The surface this nanobody is modelled to cover is largely helical, mixing greasy side chains with polar and charged ones, and it extends onto neighboring loops and a short strand. It belongs to integration host factor subunit alpha from Delftia acidovorans.

Target sequence: MELTVESLDSPALTKAQLADLLFDEIGLNKRESKEMVDAFFELISQSLVTGEDVKLSGFGNFQIRTKAPRPGRNPRTGEAIPIEARRVVTFHASSKLKEQIQEGTTGSAS

Starting nanobody (VHH): QVQLVESGGALVQPGGSLRLSCAASGFTSGIYMDSWYRQAPGKEREWVAAILNTGGDTSYEDSVKGRFTISRDDARNTVYLQMNSLKPEDTAVYYCARLDISGDPLSLYWGQGTQVTVSS

Predicted starting complex, target first:
């Protein structure tokens, strides 16, 4: 059975809301559903923290990138103060997801 | 047809070690989150550990951290749970579960369970 988000208010989907949807659909109890959602995102987070990309075929790729040091400024004086190198994460949707977005729904109706 | 089969459950003494296996068959290539759950008599099933088949990182329930290790052998399509420093509280039927994240629709698959008993 395909999950939907159409019952949500305009705010973004939260992990708690996702767990509630899975409770209804997958046959896990509420606690198990929350634990499954938490474990999934914890695993993704741990991979990214260690500097590894996370590739979710058919969905997208979370990429860790290192940004080079660059000039910054003291906002009070305008004096240049270097910004240190940093790691950022970017997301690149798969071709499949991009096509689904153009069709106006995530996945097909039933 | 997909199947998960657990093995390795046994009677062990407190402080002992045991390695559980979960052999997966019939699954196509995909993204899976594999988990171990356990259920003691008269208790609700509880999550124990999880691993993704991409990225390689692991997650554990607090009471087993440092004692249990989940791992994969992709060549054998098998997930393991290495259990060390076992306590009577670890006595349960252990189930392996696979969430097919790349599937449409999302599907959660379960094994039949393997009994672990920790008793002196």
């Amino acid at each position: 059975m395909e999950l939907t988000v159409e019952s949500l208010d305009s705010p973004a989907l939260t992990k708690a809301q996702l767990a509630d949807l899975l409770f209804d659909e997958i046959g896990l109890n509420k606690r198990e559903s929350k634990e499954m959602v938490d474990a999934f995102f914890e695993l993704i987070s741990q991979s990214l923290v260690t500097g590894e990309d996370v590739k979710l075929s058919g969905f997208g790729n979370f990429q860790i990138r290192t940004k080079a040091p660059r000039p910054g400024r003291n906002p009070r004086t305008g004096e240049a103060i270097p910004i240190e190198a940093r790691r950022v994460v970017t997301f690149h949707a798969s071709s499949k997801l991009k096509e689904q977005i153009q069709e106006g729904t995530t996945g097909s109706a039933s | 047809q997909v199947q998960l089969v657990e093995s390795g459950g046994a009677l062990v003494q407190p402080g002992g070690s045991l390695r559980l296996s979960c052999a997966a068959s019939g699954f196509t290539s995909g993204i899976y989150m594999d988990s171990w759950y356990r259920q003691a008599p008269g208790k609700e099933r509880e999550w124990v550990a999880a691993i993704l088949n991409t990225g390689g990182d692991t997650s554990y329930e607090d009471s087993v951290k440092g004692r249990f290790t989940i791992s994969r052998d992709d060549a054998r399509n098998t997930v393991y749970l290495q259990m060390n420093s076992l306590k009577p509280e670890d006595t349960a039927v252990y189930y392996c579960a696979r969430l097919d994240i790349s599937g449409d629709p999302l599907s959660l698959y379960w094994g039949q369970g393997t009994q672990v008993t920790v008793s002196s």

Every structure here is computer-generated, and every effect on binding is predicted from those structures, not measured. Numbering runs sequentially along each chain, not by an antibody scheme. Each variant adds a mutation to the best nanobody so far, the incumbent, and replaces it only by ranking better.

## Asp57 to Ser

Q: What happens when the binder's Asp57, in CDR2, becomes Ser?

A: The variant ranks better and becomes the incumbent. The starting nanobody cannot be placed reliably on the target, whereas the new serine rests against target Leu43, Gln46 and Ser47 and hydrogen-bonds to the Leu43 backbone. A smaller, uncharged residue probably suits this helix better.

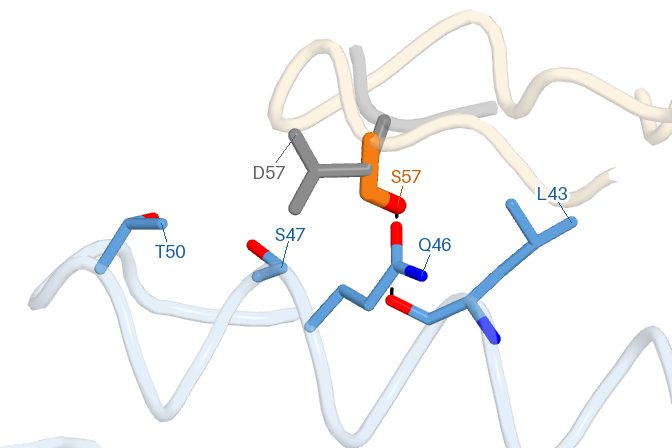
Asp57 to Ser, with the old side chain gray, the new one orange, and target Leu43, Gln46, Ser47 and Thr50 blue. Each close-up shows one of several predicted models, with close polar atoms joined by dashes; the text counts only contacts that most of the models share.

## Ser57 to Gly

Q: And if the binder's new Ser57 shrinks to Gly?

A: This is a better predicted binder, so Gly57 carries forward. Glycine gives up the serine's hydrogen bond and only grazes the helix, but binder Ala50 now meets target Leu43, and the binder's Gly56 backbone bonds to target Ser47. Removing the side chain may let its neighbors settle closer.

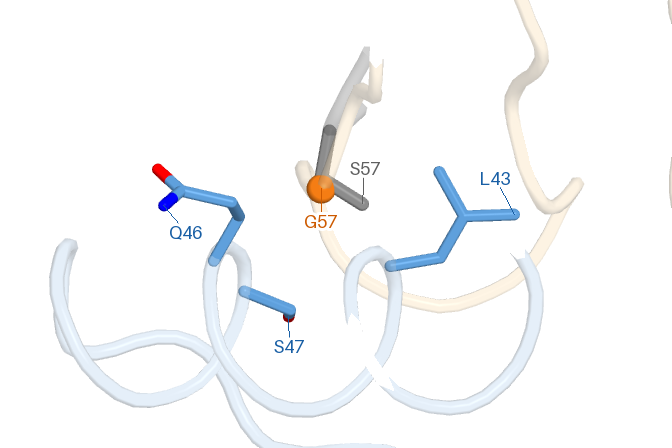
Ser57 to Gly, beside target Leu43, Gln46 and Ser47.

## Met33 to Phe

Q: How does Phe fare in place of CDR1's Met33?

A: It is expected to hurt. Both side chains touch target Met36, Ala39, Phe40 and Leu43, but binder Ala50 and Ser59 lose contact with that leucine. The rigid ring may displace CDR2, at a cost that new backbone hydrogen bonds do not repay.

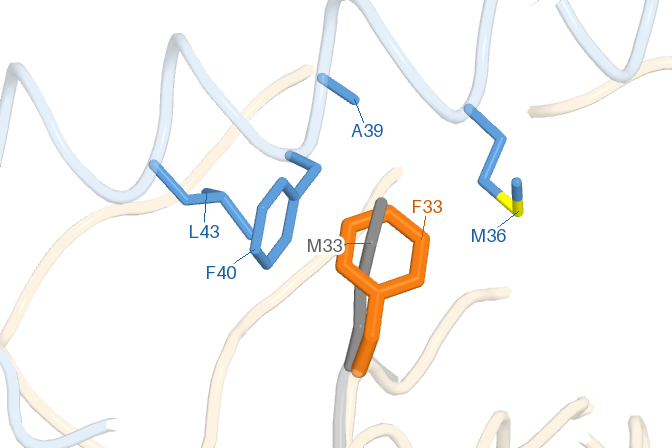
Met33 to Phe, with target Met36, Ala39, Phe40 and Leu43.

## Leu52 to Ala

Q: What comes of changing Leu52 to Ala in CDR2?

A: The variant ranks far worse. Leucine lies against target Phe40 and Leu43, while alanine scarcely reaches Leu43. Uncovering this hydrophobic patch is the likely cost, and binder Thr54 also loses its hydrogen bond.

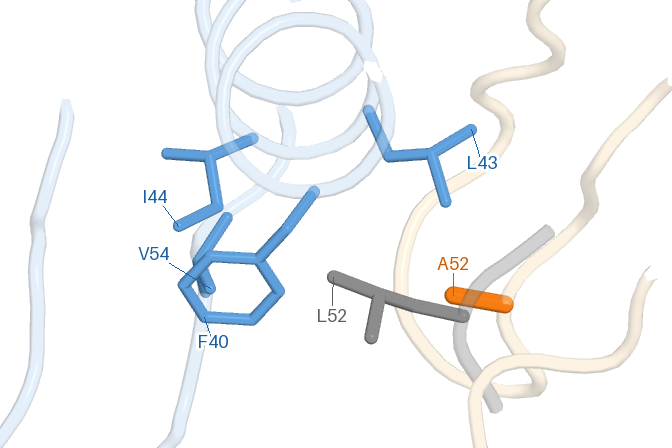
Leu52 to Ala, with target Phe40, Leu43, Ile44 and Val54.

## Thr54 to Ile

Q: What about Thr54 to Ile, further along CDR2?

A: It is expected to reduce affinity. Threonine hydrogen-bonds to the backbone of target Lys55, in the strand. Isoleucine has no hydroxyl to do so, and its glancing contacts with target Ser47, Val54, Lys55 and Leu56 seem a poor substitute.

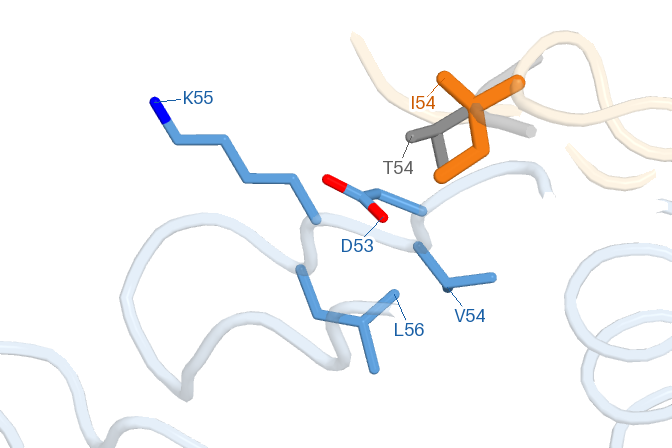
Thr54 to Ile, near target Asp53, Val54, Lys55 and Leu56.

## Ile31 to Tyr

Q: How does Ile31 to Tyr play out in CDR1?

A: It gives a poorer predicted binder. Isoleucine contacts target Leu56 and Ser57; tyrosine trades Leu56 for Lys55. Binder Thr54 loses its hydrogen bond, and binder Met33 and Leu99 leave target Met36, suggesting that the larger ring unsettles the wider interface.

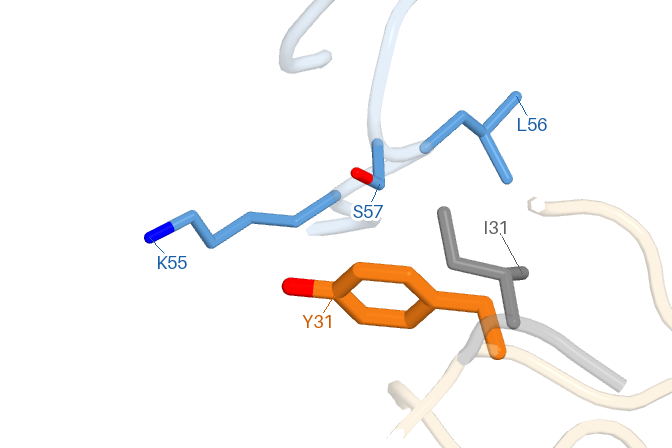
Ile31 to Tyr, beside target Lys55, Leu56 and Ser57.

## Gly57 to Lys

Q: What if the binder's Gly57 becomes Lys?

A: By the model, the variant is far less likely to bind. Glycine skims target Leu43, Gln46 and Ser47, but with lysine no dependable binding arrangement emerges. Since Gly outranks Ser, and Ser outranks Asp, space here looks tight.

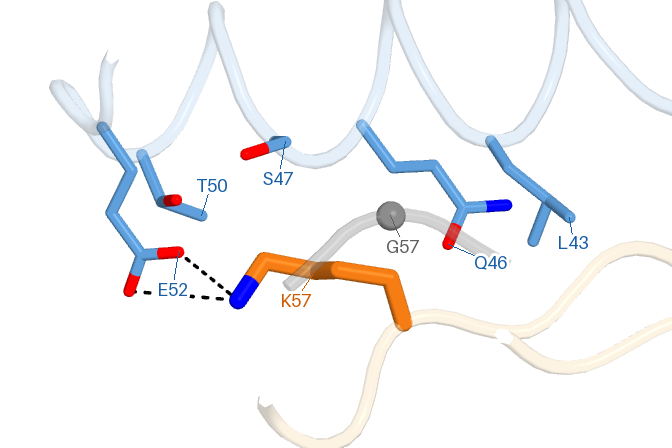
Gly57 to Lys, with target Leu43, Gln46, Ser47, Thr50 and Glu52.

## Leu106 to Tyr

Q: Over in CDR3, what does Leu106 to Tyr do?

A: It ranks worse. The side chain's contact moves from target Ile26 to Leu22. The framework gains some packing, but binder Glu44 loses its salt bridge to target Arg31 and CDR1 sheds contacts, which may outweigh the gains.

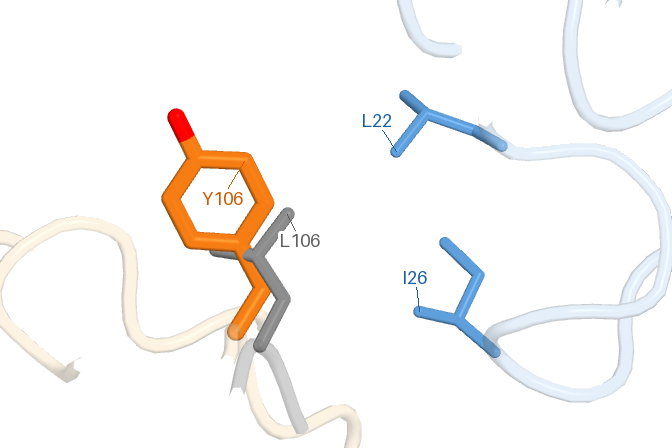
Leu106 to Tyr, near target Leu22 and Ile26.

## Thr58 to Ser

Q: Does Thr58 to Ser, which removes a methyl group from CDR2, matter?

A: The ranking is about the same, and Thr58 stays. Threonine brushes target Leu43 and Gln46, while serine bonds to Gln46 through its own backbone. Binder Ala50 comes away from target Leu43, perhaps cancelling that gain.

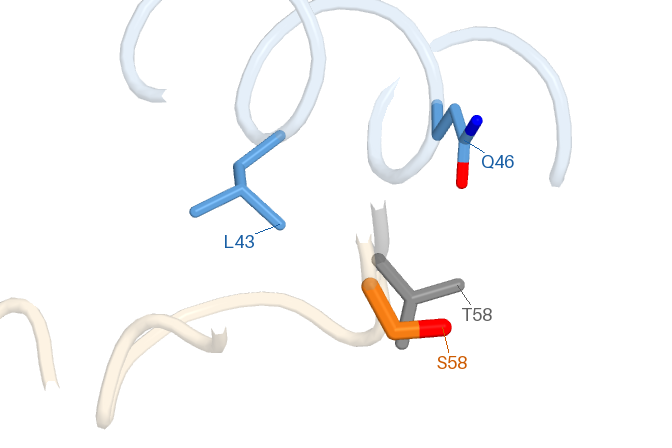
Thr58 to Ser, beside target Leu43 and Gln46.

## Gly55 to His

Q: What follows when CDR2's Gly55 becomes His?

A: A much poorer predicted binder results. Glycine makes only faint contact, whereas histidine presses on target Ser47, Asp53 and Val54 and bonds to the Asp53 backbone. However, binder Thr54 loses its hydrogen bond, and binder Met33 and Ala50 lose packing. The loop may need a shape that glycine adopts most easily.

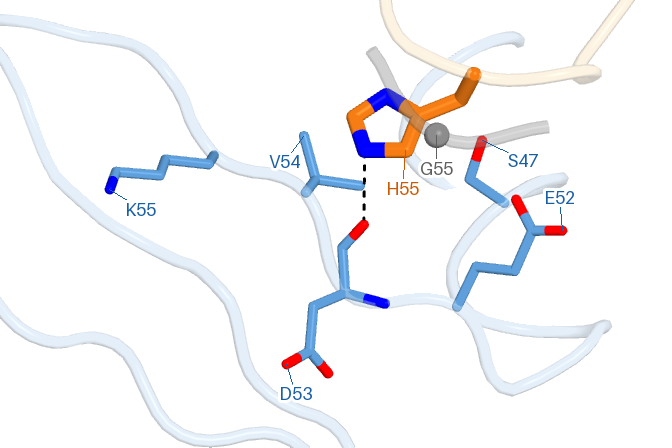
Gly55 to His, with target Ser47, Glu52, Asp53, Val54 and Lys55.

## Gly56 to Ser

Q: How about Gly56 to Ser, next door?

A: Predicted binding is essentially unchanged, so the incumbent keeps Gly56. Serine preserves the backbone hydrogen bonds to target Ser47 and Glu52 and adds side-chain bonds to Thr50 and Glu52. Possibly offsetting this, binder Thr54 loses its bond and binder Met33 leaves target Met36.

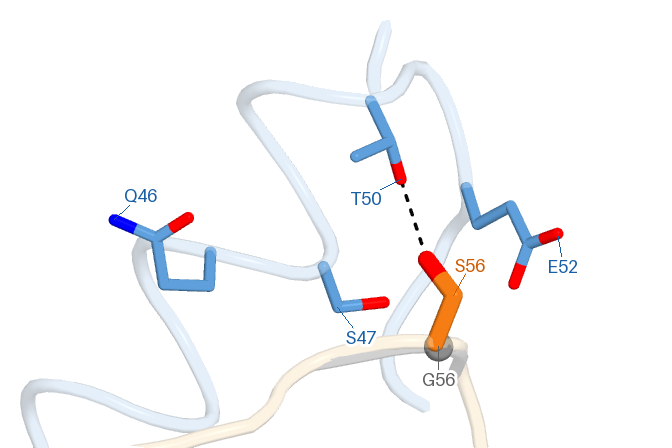
Gly56 to Ser, near target Gln46, Ser47, Thr50 and Glu52.

## Ser59 to Arg

Q: What does Ser59 to Arg do at the end of CDR2?

A: The mutation is expected to hurt. Serine sits against target Glu42 and Leu43; arginine lies along Asp38, Ala39 and Glu42 without forming a salt bridge. Binder Ile31, Trp47 and Ala50 all lose contacts, so bulk seems to matter more than complementary charge.

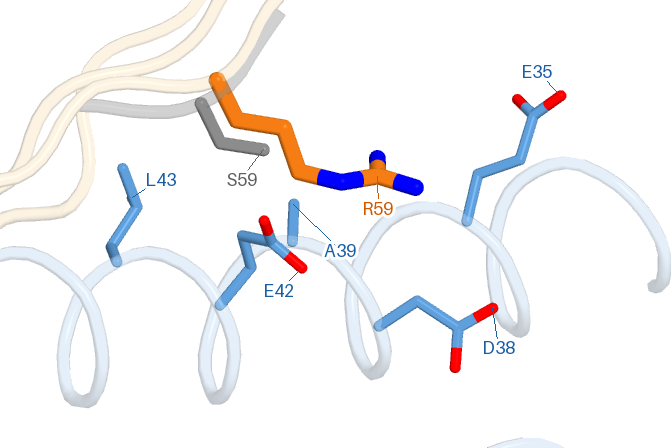
Ser59 to Arg, with target Glu35, Asp38, Ala39, Glu42 and Leu43.

## Thr58 to Trp

Q: Where does the binder rank with Thr58 changed to Trp?

A: It ranks worse than the incumbent. Like serine, tryptophan replaces threonine's light touch with a backbone bond to target Gln46 and costs binder Ala50 its contact. Here binder Ser59 also leaves target Leu43, and binder Leu108 leaves target Met36, which may explain the difference.

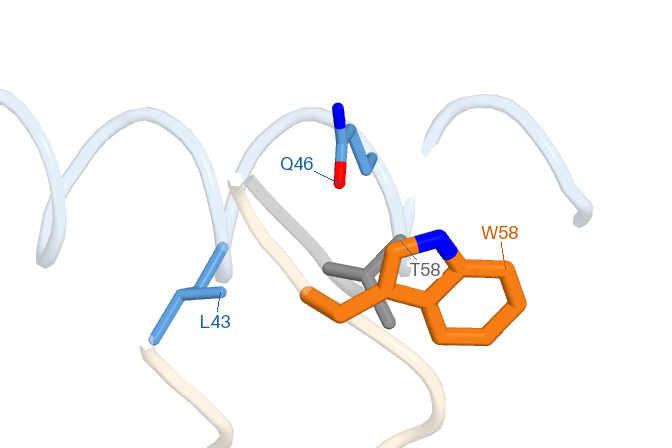
Thr58 to Trp, beside target Leu43 and Gln46.

## Ser59 to Tyr

Q: What if the binder's Ser59 becomes Tyr?

A: Binding is less likely, by the model. Tyrosine keeps serine's contacts with target Glu42 and Leu43 and adds Ala39. Yet binder Met33 loses that alanine and binder Ala50 loses the leucine, so, as with arginine, a large residue appears to displace other packing.

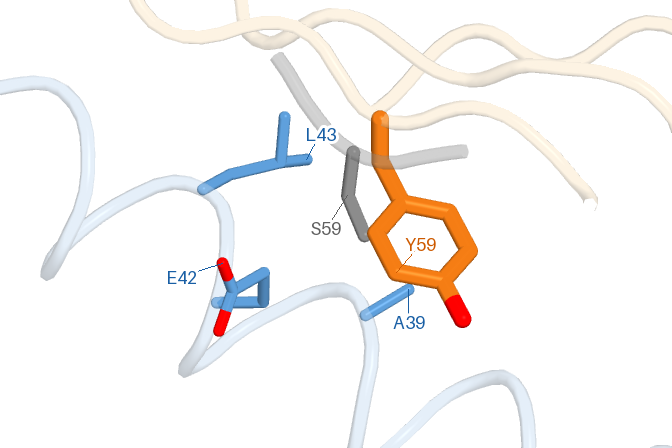
Ser59 to Tyr, near target Ala39, Glu42 and Leu43.

## Met33 to Trp

Q: Back in CDR1, how does Met33 to Trp fare?

A: It is expected to reduce affinity sharply. Methionine nestles among target Met36, Ala39, Phe40 and Leu43, but with tryptophan the model cannot place the nanobody convincingly. The double ring is probably too large for the site.

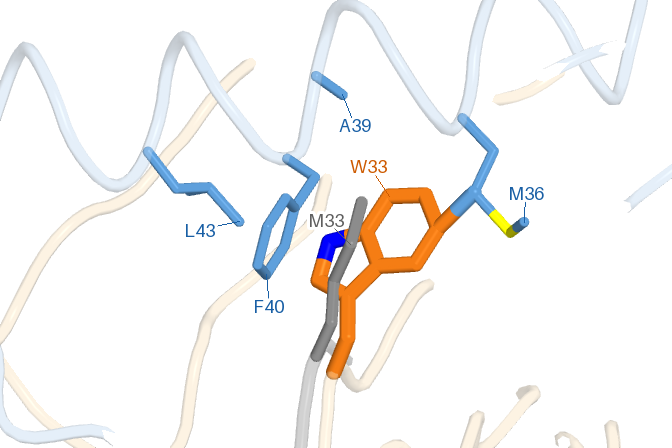
Met33 to Trp, with target Met36, Ala39, Phe40 and Leu43.

## Met33 to Leu

Q: And Met33 to Leu, at the same binder position?

A: This variant ranks slightly worse. Leucine holds on to target Phe40 and Leu43 but misses Met36 and Ala39, and binder Ala50, Leu52 and Leu99 lose some packing. Methionine's flexible, unbranched chain seems to fit better than a branch or a ring.

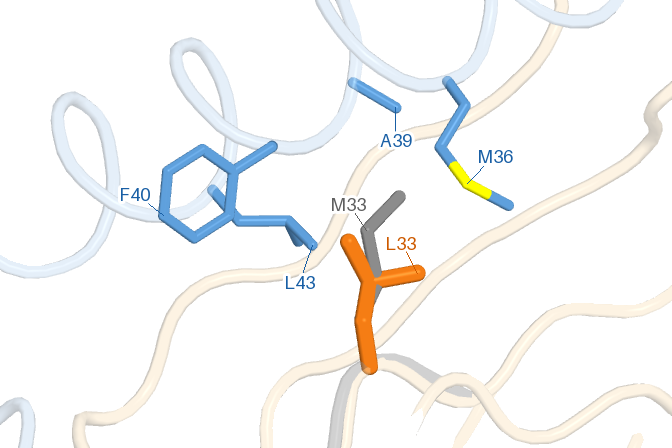
Met33 to Leu, with target Met36, Ala39, Phe40 and Leu43.

## Ser102 to Asp

Q: What is the effect of Ser102 to Asp in CDR3?

A: It ranks about level with the incumbent and is not kept. Serine has no lasting contact, and aspartate only grazes target Ser57. Elsewhere, hydrogen bonds gained by binder Thr58 and Asp104 may balance packing lost along the target helix.

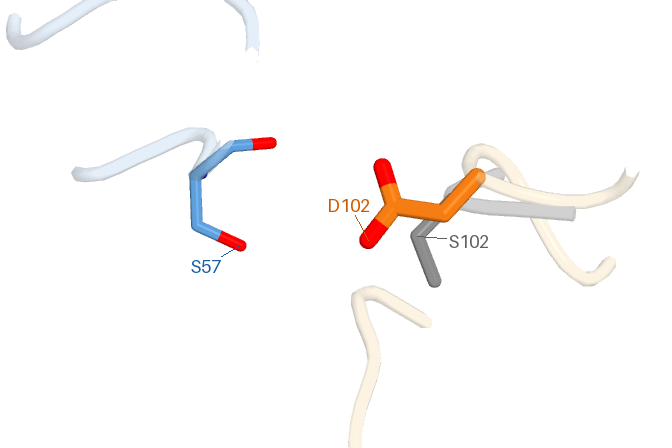
Ser102 to Asp, near target Ser57.

## Ile31 to Asp

Q: What happens when CDR1's Ile31 becomes Asp?

A: The mutation is expected to help slightly, and it is kept. Aspartate retains the contacts with target Leu56 and Ser57 and adds hydrogen bonds to that serine's backbone and side chain. Binder Ile101 loses contact with target Phe40, which may limit the gain.

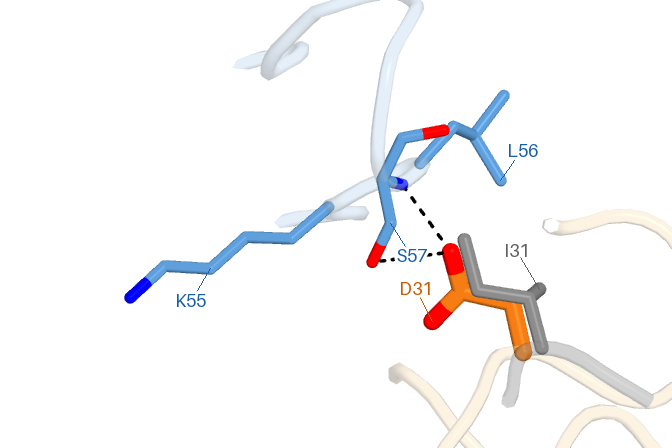
Ile31 to Asp, beside target Lys55, Leu56 and Ser57.

## The final design

The best design overall carries Ile31 to Asp and Asp57 to Gly, the latter by way of Ser. It ranks far better than the start, and its predicted interface is moderately confident.

Final sequence: QVQLVESGGALVQPGGSLRLSCAASGFTSGDYMDSWYRQAPGKEREWVAAILNTGGGTSYEDSVKGRFTISRDDARNTVYLQMNSLKPEDTAVYYCARLDISGDPLSLYWGQGTQVTVSS

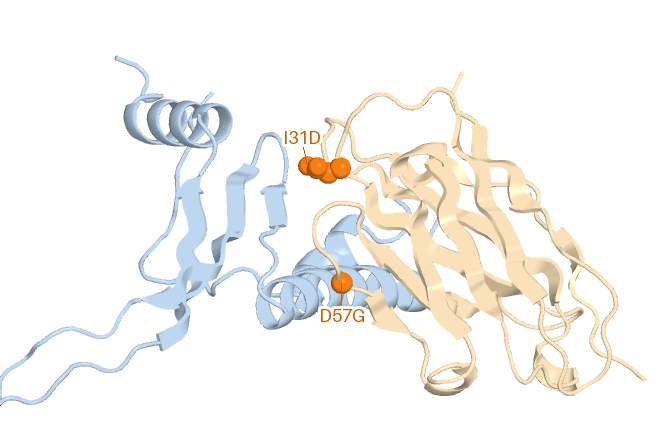
The final complex, with the target pale blue, the binder pale orange, and the changes at binder positions 31 and 57 as orange spheres.

## What this target wants

The predictions favor medium-sized hydrophobic side chains over the target's Ala39, Phe40 and Leu43. Binder Met33 and Leu52 fill that role; aromatic rings at 33 and alanine at 52 rank worse. In CDR3, Leu99 and Leu108 cover target Met36, while framework Glu44 and Arg45 form salt bridges with target Arg31 and Glu32, though no variant tests these binder residues directly.

Along the target's strand and the loop after it, the predictions favor short polar side chains: binder Thr54 bonds to the backbone of target Lys55, and binder Asp31 to target Ser57.

Near target Gln46 and Ser47, they favor a compact CDR2 that hydrogen-bonds through its backbone, with Gly at 55 and 57, Gly or Ser at 56, and Thr or Ser at 58, followed by Ser59 against target Glu42. The main thing to avoid is bulk: the large side chains tried at binder positions 31, 33, 55, 57, 58, 59 and 106 all give poorer predicted binders, even when they add contacts of their own.